# A minibinder at a tyrosine patch of a Deinococcus DUF3349 protein

A tyrosine on a helix, flanked by charged side chains, marked the centre of the site on this target, a DUF3349 domain-containing protein from Deinococcus. All structures and binding outcomes here were computed, not measured.

Target sequence: MTDPSTDALPDELKNGAQWLRHVFPDGIPEQQYHALLAVLDPEFSDRQLARLIAHVTGRDYAYVLNDLYRIQATLPADLDLEPVRQHLNNQGFPDALDADGSHAKSSLQHPHHGRDR

Starting binder: SFIAFFEEIEEVLGPEDFEELKERYKEKFKNAGSSGFYDYLKLLQRAFGNLDPDDPEQNKRDLKAFLELNPELLAFVIQEAEKEAEEEQ

This is the structural model for those sequences.
């Protein structure tokens, strides 16, 4: 039996799902869930992010979407995003979400220059 | 406007489902708090910003679930729409 909502994950979200499972092999810790939504928010539409997180965590899509709306509307001042952001950055966020970002050979942001042509 | 939010809820859910939600939560709304008017407005704007005219069935599922999870928000929409209607009429 297949749930149409879980089988309809678009191709562009499949890489994100695989990456998130790699970053959180034991699952997303409950205490980091809301911070994760806040950190990922700029990279996805609300429905895309809700589908992605529901797929990875097994949470109900509607509950994830609701959590996302509430975080965006009322981001608590005491919600600490930095542990999640740092963890994701160590795993290549946000470039790791792009399927074709793999040839960024020097991810070092060299401050002296990078002359583009 | 909150009249616009009210009308869009009815359009998306249909009048029967909207009336059912209003009746289901009628007594719970009598003591609805006054916390966070601006937060409620932001929440409504995000939820309605996600409606996709090409997917009306998903819109109905998403909006119905959203209002079931946030019954105080439904009360807020109804109250503010009534205030707007009184001010205009």
């Amino acid at each position: 039996m297949t749930d149409p909502s879980t089988d309809a994950l678009p191709d562009e979200l499949k890489n994100g799902a695989q990456w998130l499972r790699h970053v959180f092999p034991d699952g997303i810790p409950e205490q980091q869930y809301h911070a994760l939504l806040a950190v990922l928010d700029p990279e996805f539409s609300d429905r895309q992010l809700a589908r992605l997180i529901a797929h990875v965590t097994g949470r109900d899509y509607a509950y994830v979407l609701n959590d996302l709306y509430r975080i965006q509307a009322t981001l608590p001042a005491d919600l600490d995003l930095e542990p999640v952001r740092q963890h994701l950055n160590n795993q290549g966020f946000p470039d790791a979400l792009d399927a074709d970002g793999s040839h960024a050979k020097s991810s070092l942001q060299h401050p002296h220059h990078g002359r583009d042509r | 406007s909150f009249i616009a939010f009210f009308e869009e809820i009815e359009e998306v859910l249909g009048p029967e489902d909207f009336e059912e939600l209003k009746e289901r939560y009628k007594e719970k709304f009598k003591n609805a708090g006054s916390s966070g008017f601006y937060d409620y407005l932001k929440l409504l704007q995000r939820a309605f910003g996600n409606l996709d005219p090409d997917d009306p069935e998903q819109n109905k599922r998403d909006l119905k679930a959203f209002l079931e999870l946030n019954p105080e928000l439904l009360a807020f929409v109804i109250q503010e729409a009534e205030k707007e209607a009184e001010e205009e009429q």

That tyrosine was the target's Y69. Binder helix 3 lay against it and reached the target's D46, A73 and T74, while helix 4 met the target's R47 and the stretch from Y61 to Y69. Each step made substitutions in the incumbent, the best design up to that point, and was judged against it. Residues below belong to the binder unless identified as the target's.

## Helix 3 and the surface around the tyrosine

Step 1 combined K42L, D52E and N59W. K42 had rested against target A73, the loop residue D52 had grazed target R47, and N59 in helix 4 had hydrogen-bonded to that arginine. The variant was expected to be a far weaker binder. L42 kept its packing, but E52 made no lasting contact and W59 only brushed the arginine. The lost hydrogen bond was a plausible cause, though it was not tested separately.

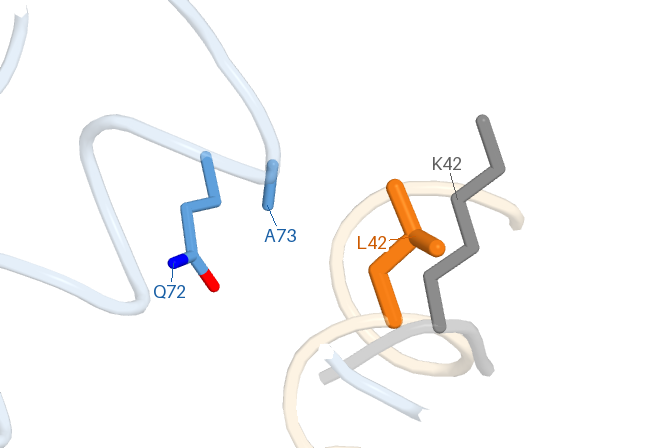
K42L beside target Q72 and A73, with the old binder laid onto the new pose, the old side chain gray, the new one orange and target residues blue. Only one of the repeated predictions is pictured each time, with dashes for its possible hydrogen bonds; some don't hold up in repeat predictions, and the text doesn't count them.

Step 2 made a single substitution, D39I, where a helix 3 aspartate had packed against target T74. It was predicted to be beneficial, and the variant became the incumbent. I39 touched the same threonine. A nonpolar side chain probably suited the threonine's methyl group better than a carboxylate, which is costly to shield from water.

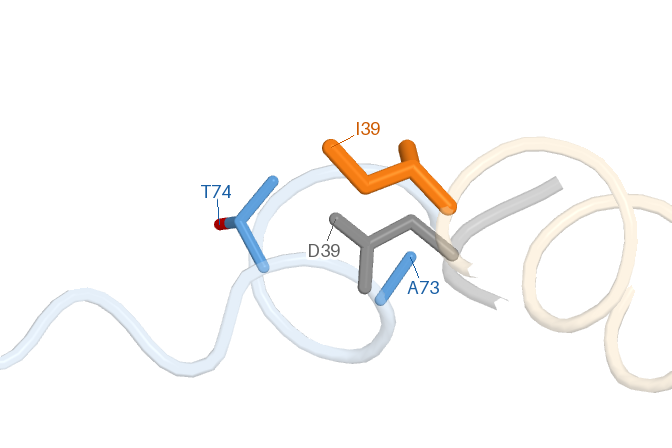
D39I with target A73 and T74.

In step 3, L43M came with A47G and I78K. L43 had lain against target Y69, R70 and A73, A47 against target Y69, and I78 in helix 5 had no regular partner on the target. The set was predicted to be deleterious. M43 retained only the tyrosine and arginine, G47 scarcely reached the tyrosine, and E72 lost its salt bridge to target R70. Glycine may have both removed useful packing and loosened the helix.

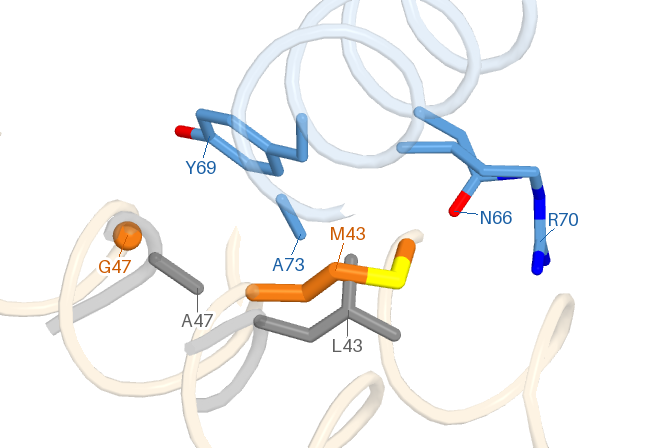
L43M and A47G with target N66, Y69, R70 and A73.

Step 4 paired L43M, at the same position over target Y69, R70 and A73, with Y40L, whose tyrosine had no stable target contact. Expected to be a stronger binder, this design took over as incumbent. M43 packed on target Y69 and R70, L40 gained no firm contact, and K42 formed a hydrogen bond to the backbone of target A73. Meanwhile R46 lost a salt bridge to target D41, and N70 and E72 lost their links to target R70. Helix 3 may have settled more favorably, but neither substitution could be credited alone. The gain suggested that neither methionine nor the missing E72 bridge was enough to explain step 3.

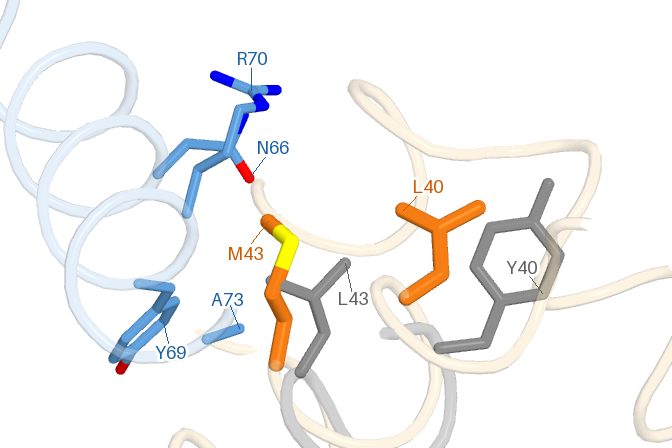
L43M and Y40L with target N66, Y69, R70 and A73.

## The charged flanks and the scaffold behind them

Step 5 introduced N59D, D62M and N70Y. N59 had hydrogen-bonded to target R47, and N70 to target N66. D62 had formed a salt bridge with target R47, hydrogen-bonded to target Y61 and packed on target Y61 and L65. The prediction was strongly deleterious, and the binder could not be placed reliably. Methionine could replace neither polar bond of D62, which made that substitution a suspect alongside the bulky Y70.

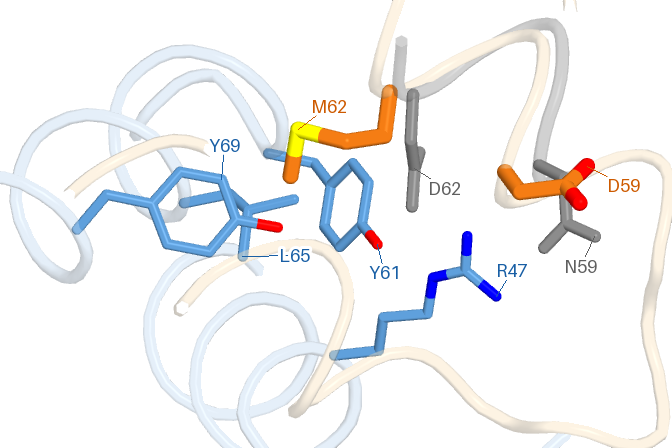
D62M and N59D, with the variant laid onto the earlier design's pose, near target R47, Y61, L65 and Y69.

Y25F, in step 4, removed a hydroxyl from a helix 2 residue outside the interface. It was predicted to be neutral and was not kept. F25 also stayed clear of the target, and its ring presumably served the fold equally well.

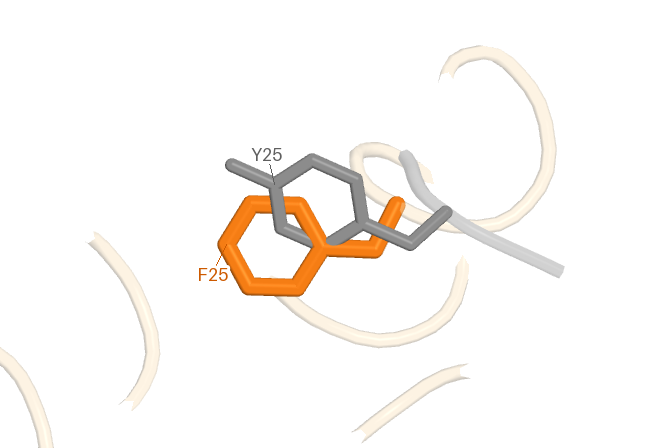
Y25F, with no target residue near enough to draw.

Step 7 joined R46H to D62Q. R46 had bridged to target D46, packed on target Y69 and Q72 and hydrogen-bonded to the latter, while D62 had held target R47, Y61 and L65. A much weaker binder was expected. No trustworthy pose emerged, but exchanging both charges for largely neutral groups probably cost their salt bridges.

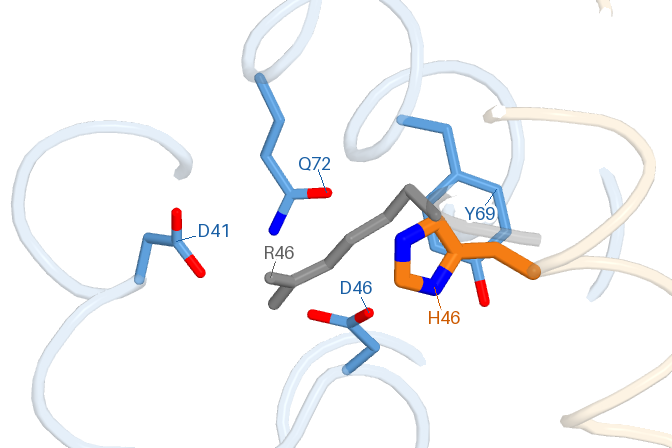
R46H with target D41, D46, Y69 and Q72.

Step 8 tried G49A at a helix 3 glycine that had not engaged the target. Predicted binding was essentially unchanged, so the incumbent stood. A49 found no partner either, and alanine's greater preference for helices brought no evident benefit.

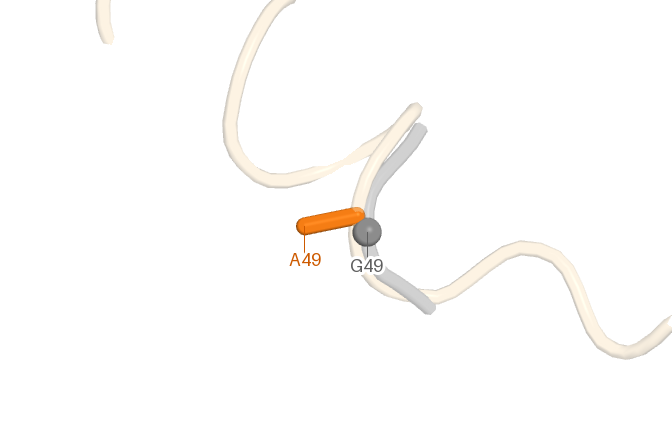
G49A, with no target residue within drawing range.

Step 9 made G36E in helix 3 and F76L in helix 5, where neither original residue had a persistent target contact. The pair was predicted to be neutral and was set aside. E36 did form a salt bridge with target R70. An exposed ion pair may barely repay the loss of its surrounding water, or F76L may have offset a gain.

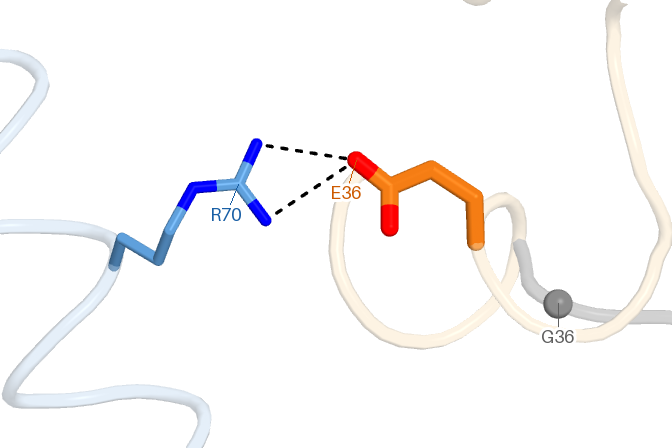
G36E with target R70.

Step 10 combined G36E and F76L with F37Q, again replacing residues without steady target contacts. This combination was predicted to be beneficial, and all three entered the incumbent. E36 bridged to target R70, while Q37 and L76 remained off the interface. Comparison with step 9 pointed to F37Q, at least in this background, although the contacts did not explain why.

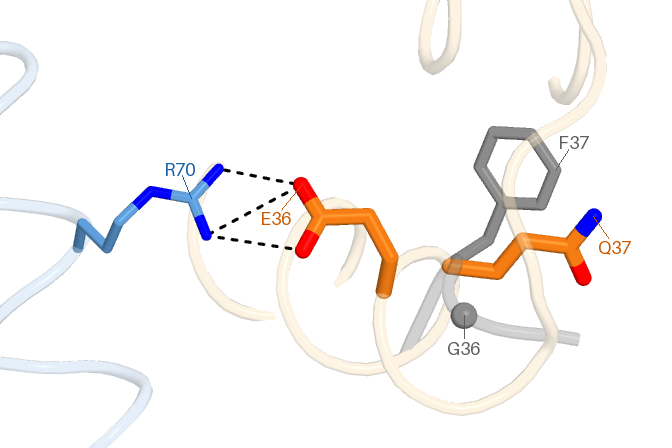
G36E and F37Q with target R70.

## The loops, the central packing and the outer surface

Step 11 altered two loop residues through L51M and N70K. L51 had lightly touched target R47, and N70 had hydrogen-bonded to target N66. The result was expected to be a far weaker binder. M51 behaved much like the leucine, whereas K70 lost the hydrogen bond and only skimmed target N66 and R70. That loss, together with a positive charge near an arginine, seemed the likelier explanation.

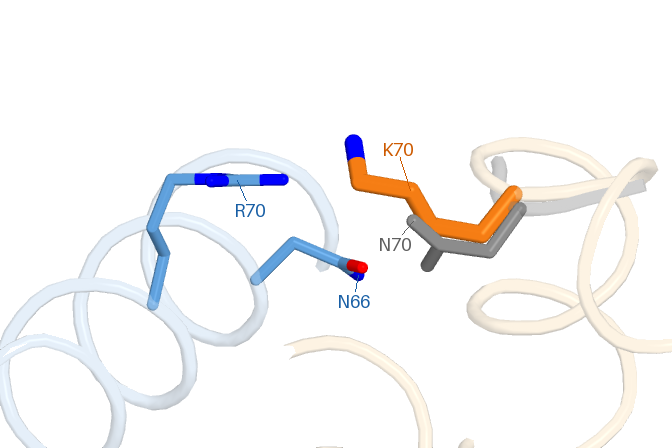
N70K with target N66 and R70.

L40F, A47L and F66Y made up step 12. In the incumbent, L40 had just reached target R70, while A47 and F66 had packed against target Y69. Together the substitutions were predicted to be strongly deleterious. F40 and L47 kept similar contacts, but Y66 left the tyrosine and merely brushed target N66. N50 lost a backbone hydrogen bond with target R47, although Q58 and D62 gained packing on target R47 and L65, respectively. The larger side chains may have shifted the binder's seating.

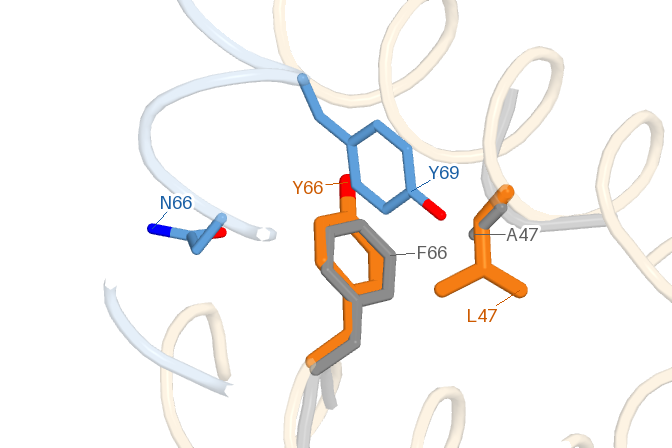
F66Y and A47L with target N66 and Y69.

Step 13 brought I39D, N50D and N70Q. I39 had packed on target T74, N50 had hydrogen-bonded with target D46, Y69 and R47, and N70 with target N66. A weaker binder was expected. D39 and Q70 kept their predecessors' partners. D50 retained the bonds to the tyrosine and arginine but put a negative charge beside target D46. Repulsion there and the reversal of step 2 probably both contributed.

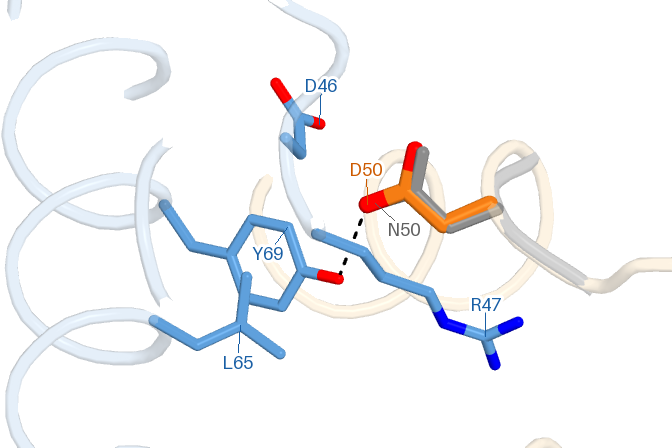
N50D with target D46, R47, L65 and Y69.

In step 14, S34P, R61E and E68L replaced residues of helices 3 and 4 that had no sustained contact with the target. The predicted effect was neutral, and none was carried forward. The new side chains also stayed out of the interface, which may explain why such different chemistry was tolerated.

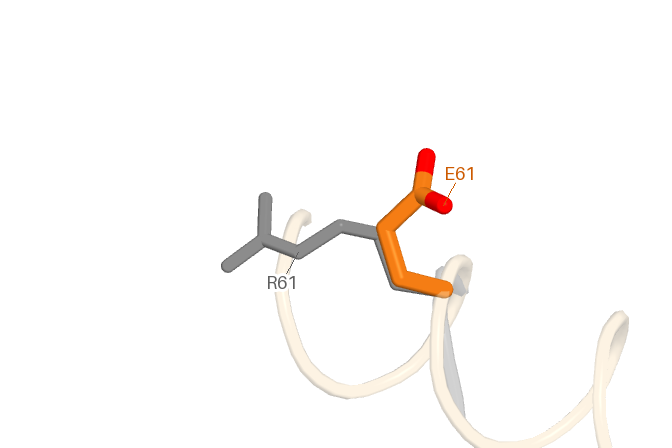
R61E, with no target residue close enough to show.

## The tyrosine's neighbors and the ion pairs

Step 15 coupled M43Q with D62M. M43 had covered target Y69 and R70, and D62 had bonded to target R47 and Y61. The pair was predicted to be highly deleterious and yielded no dependable pose. Plausibly, each side chain was mismatched, with a polar amide in a packing position and a nonpolar group facing an arginine.

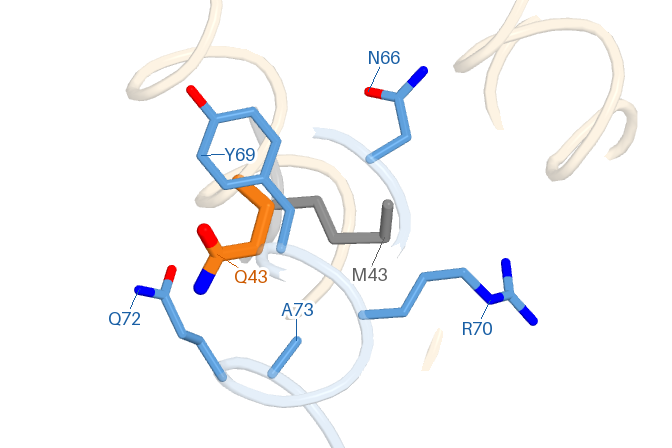
M43Q with target N66, Y69, R70, Q72 and A73.

Step 16 applied R46E, A65Q and N70D. R46 had engaged target D46, Y69 and Q72, A65 had grazed target A62, and N70 had bonded to target N66. This variant was expected to be a much weaker binder. Its placement was too uncertain to read contacts from, but E46 would likely have repelled the aspartate that arginine had attracted.

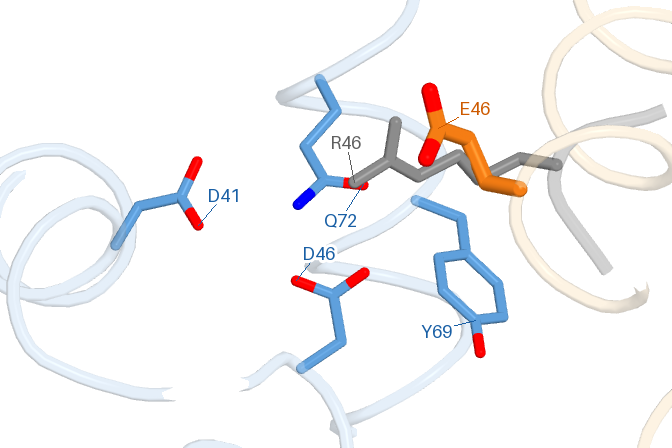
R46E with target D41, D46, Y69 and Q72.

Step 17 restored starting residues through E36G, L40Y and M43L. E36 had bridged to target R70, L40 had brushed it, and M43 had packed on it and on target Y69. The reversion was predicted to be strongly deleterious. Y40 and L43 kept similar contacts, but the salt bridge vanished, as did the backbone hydrogen bonds linking K42 with target A73 and N50 with target R47. Renewed packing by Q58 and D62, and a hydrogen bond from N70 to target R70, apparently did not compensate. The three positions may have jointly set how helix 3 sat.

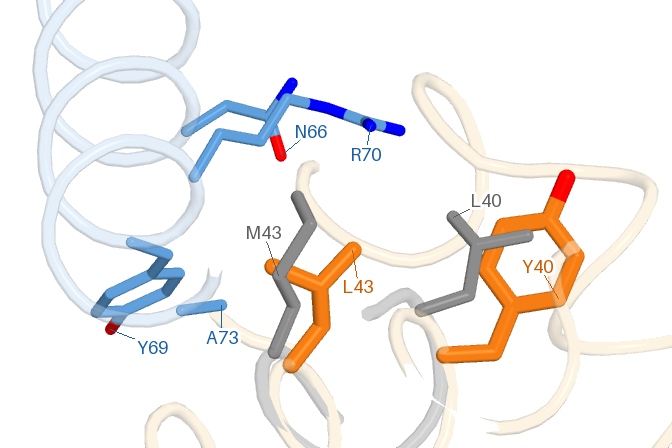
M43L and L40Y with target N66, Y69, R70 and A73.

Step 18 tested R46Y with N59D, replacing the arginine that had met target D46, Y69 and Q72 and the asparagine that had bonded to target R47. The prediction was neutral, leaving the incumbent in place. Y46 gave up the salt bridge but packed on target Y69, Q72 and A73 and hydrogen-bonded to the backbone of target Q72. D59 formed a salt bridge with target R47. These gains may have balanced the loss, so arginine at position 46 did not appear indispensable.

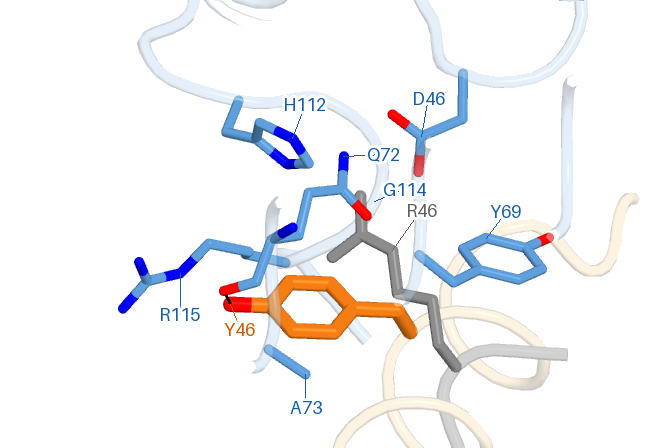
R46Y with target residues including D46, Y69, Q72 and A73.

## The interface as a whole

The best design came from step 10 and carried G36E, F37Q, D39I, Y40L, L43M and F76L. It was expected to be a far stronger binder than the starting design, and its interface was modelled with confidence.

Final binder: SFIAFFEEIEEVLGPEDFEELKERYKEKFKNAGSSEQYILLKMLQRAFGNLDPDDPEQNKRDLKAFLELNPELLALVIQEAEKEAEEEQ

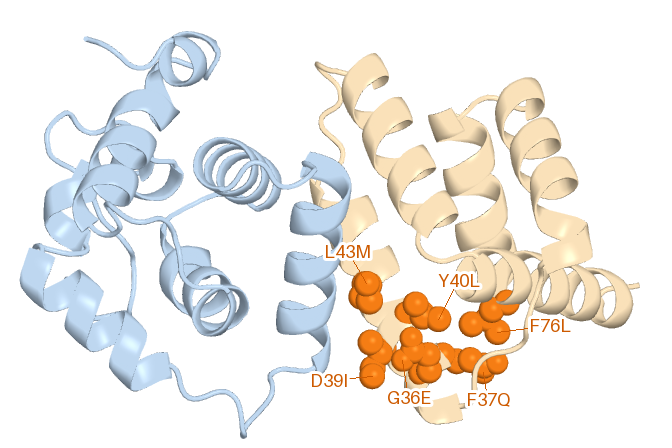
The whole final complex, with the target pale blue, the binder pale orange and side chains that differ from the start as orange spheres.

The predictions favored fitted nonpolar packing around target Y69, supplied by M43, a small A47 and F66, and extended by I39 against target T74. M43 was favored in company with L40. E36 reached target R70, but a predicted gain appeared only when Q37 accompanied it and L76.

Around that centre, the predictions favored complementary polar groups: D62 and N59 facing target R47, a neutral N50 beside target D46, and N70 bonding to target N66. Position 46 suited arginine, although tyrosine was tolerated together with aspartate at 59.

The substitutions to avoid were inferred from combinations, so individual blame remained uncertain. Every variant lacking D62 was predicted to bind far more weakly. The predictions also went against designs that put acids at 46 or 50, tryptophan at 59, lysine or tyrosine at 70, glutamine at 43, glycine at 47, or extra bulk at 47 and 66 beside the target's tyrosine.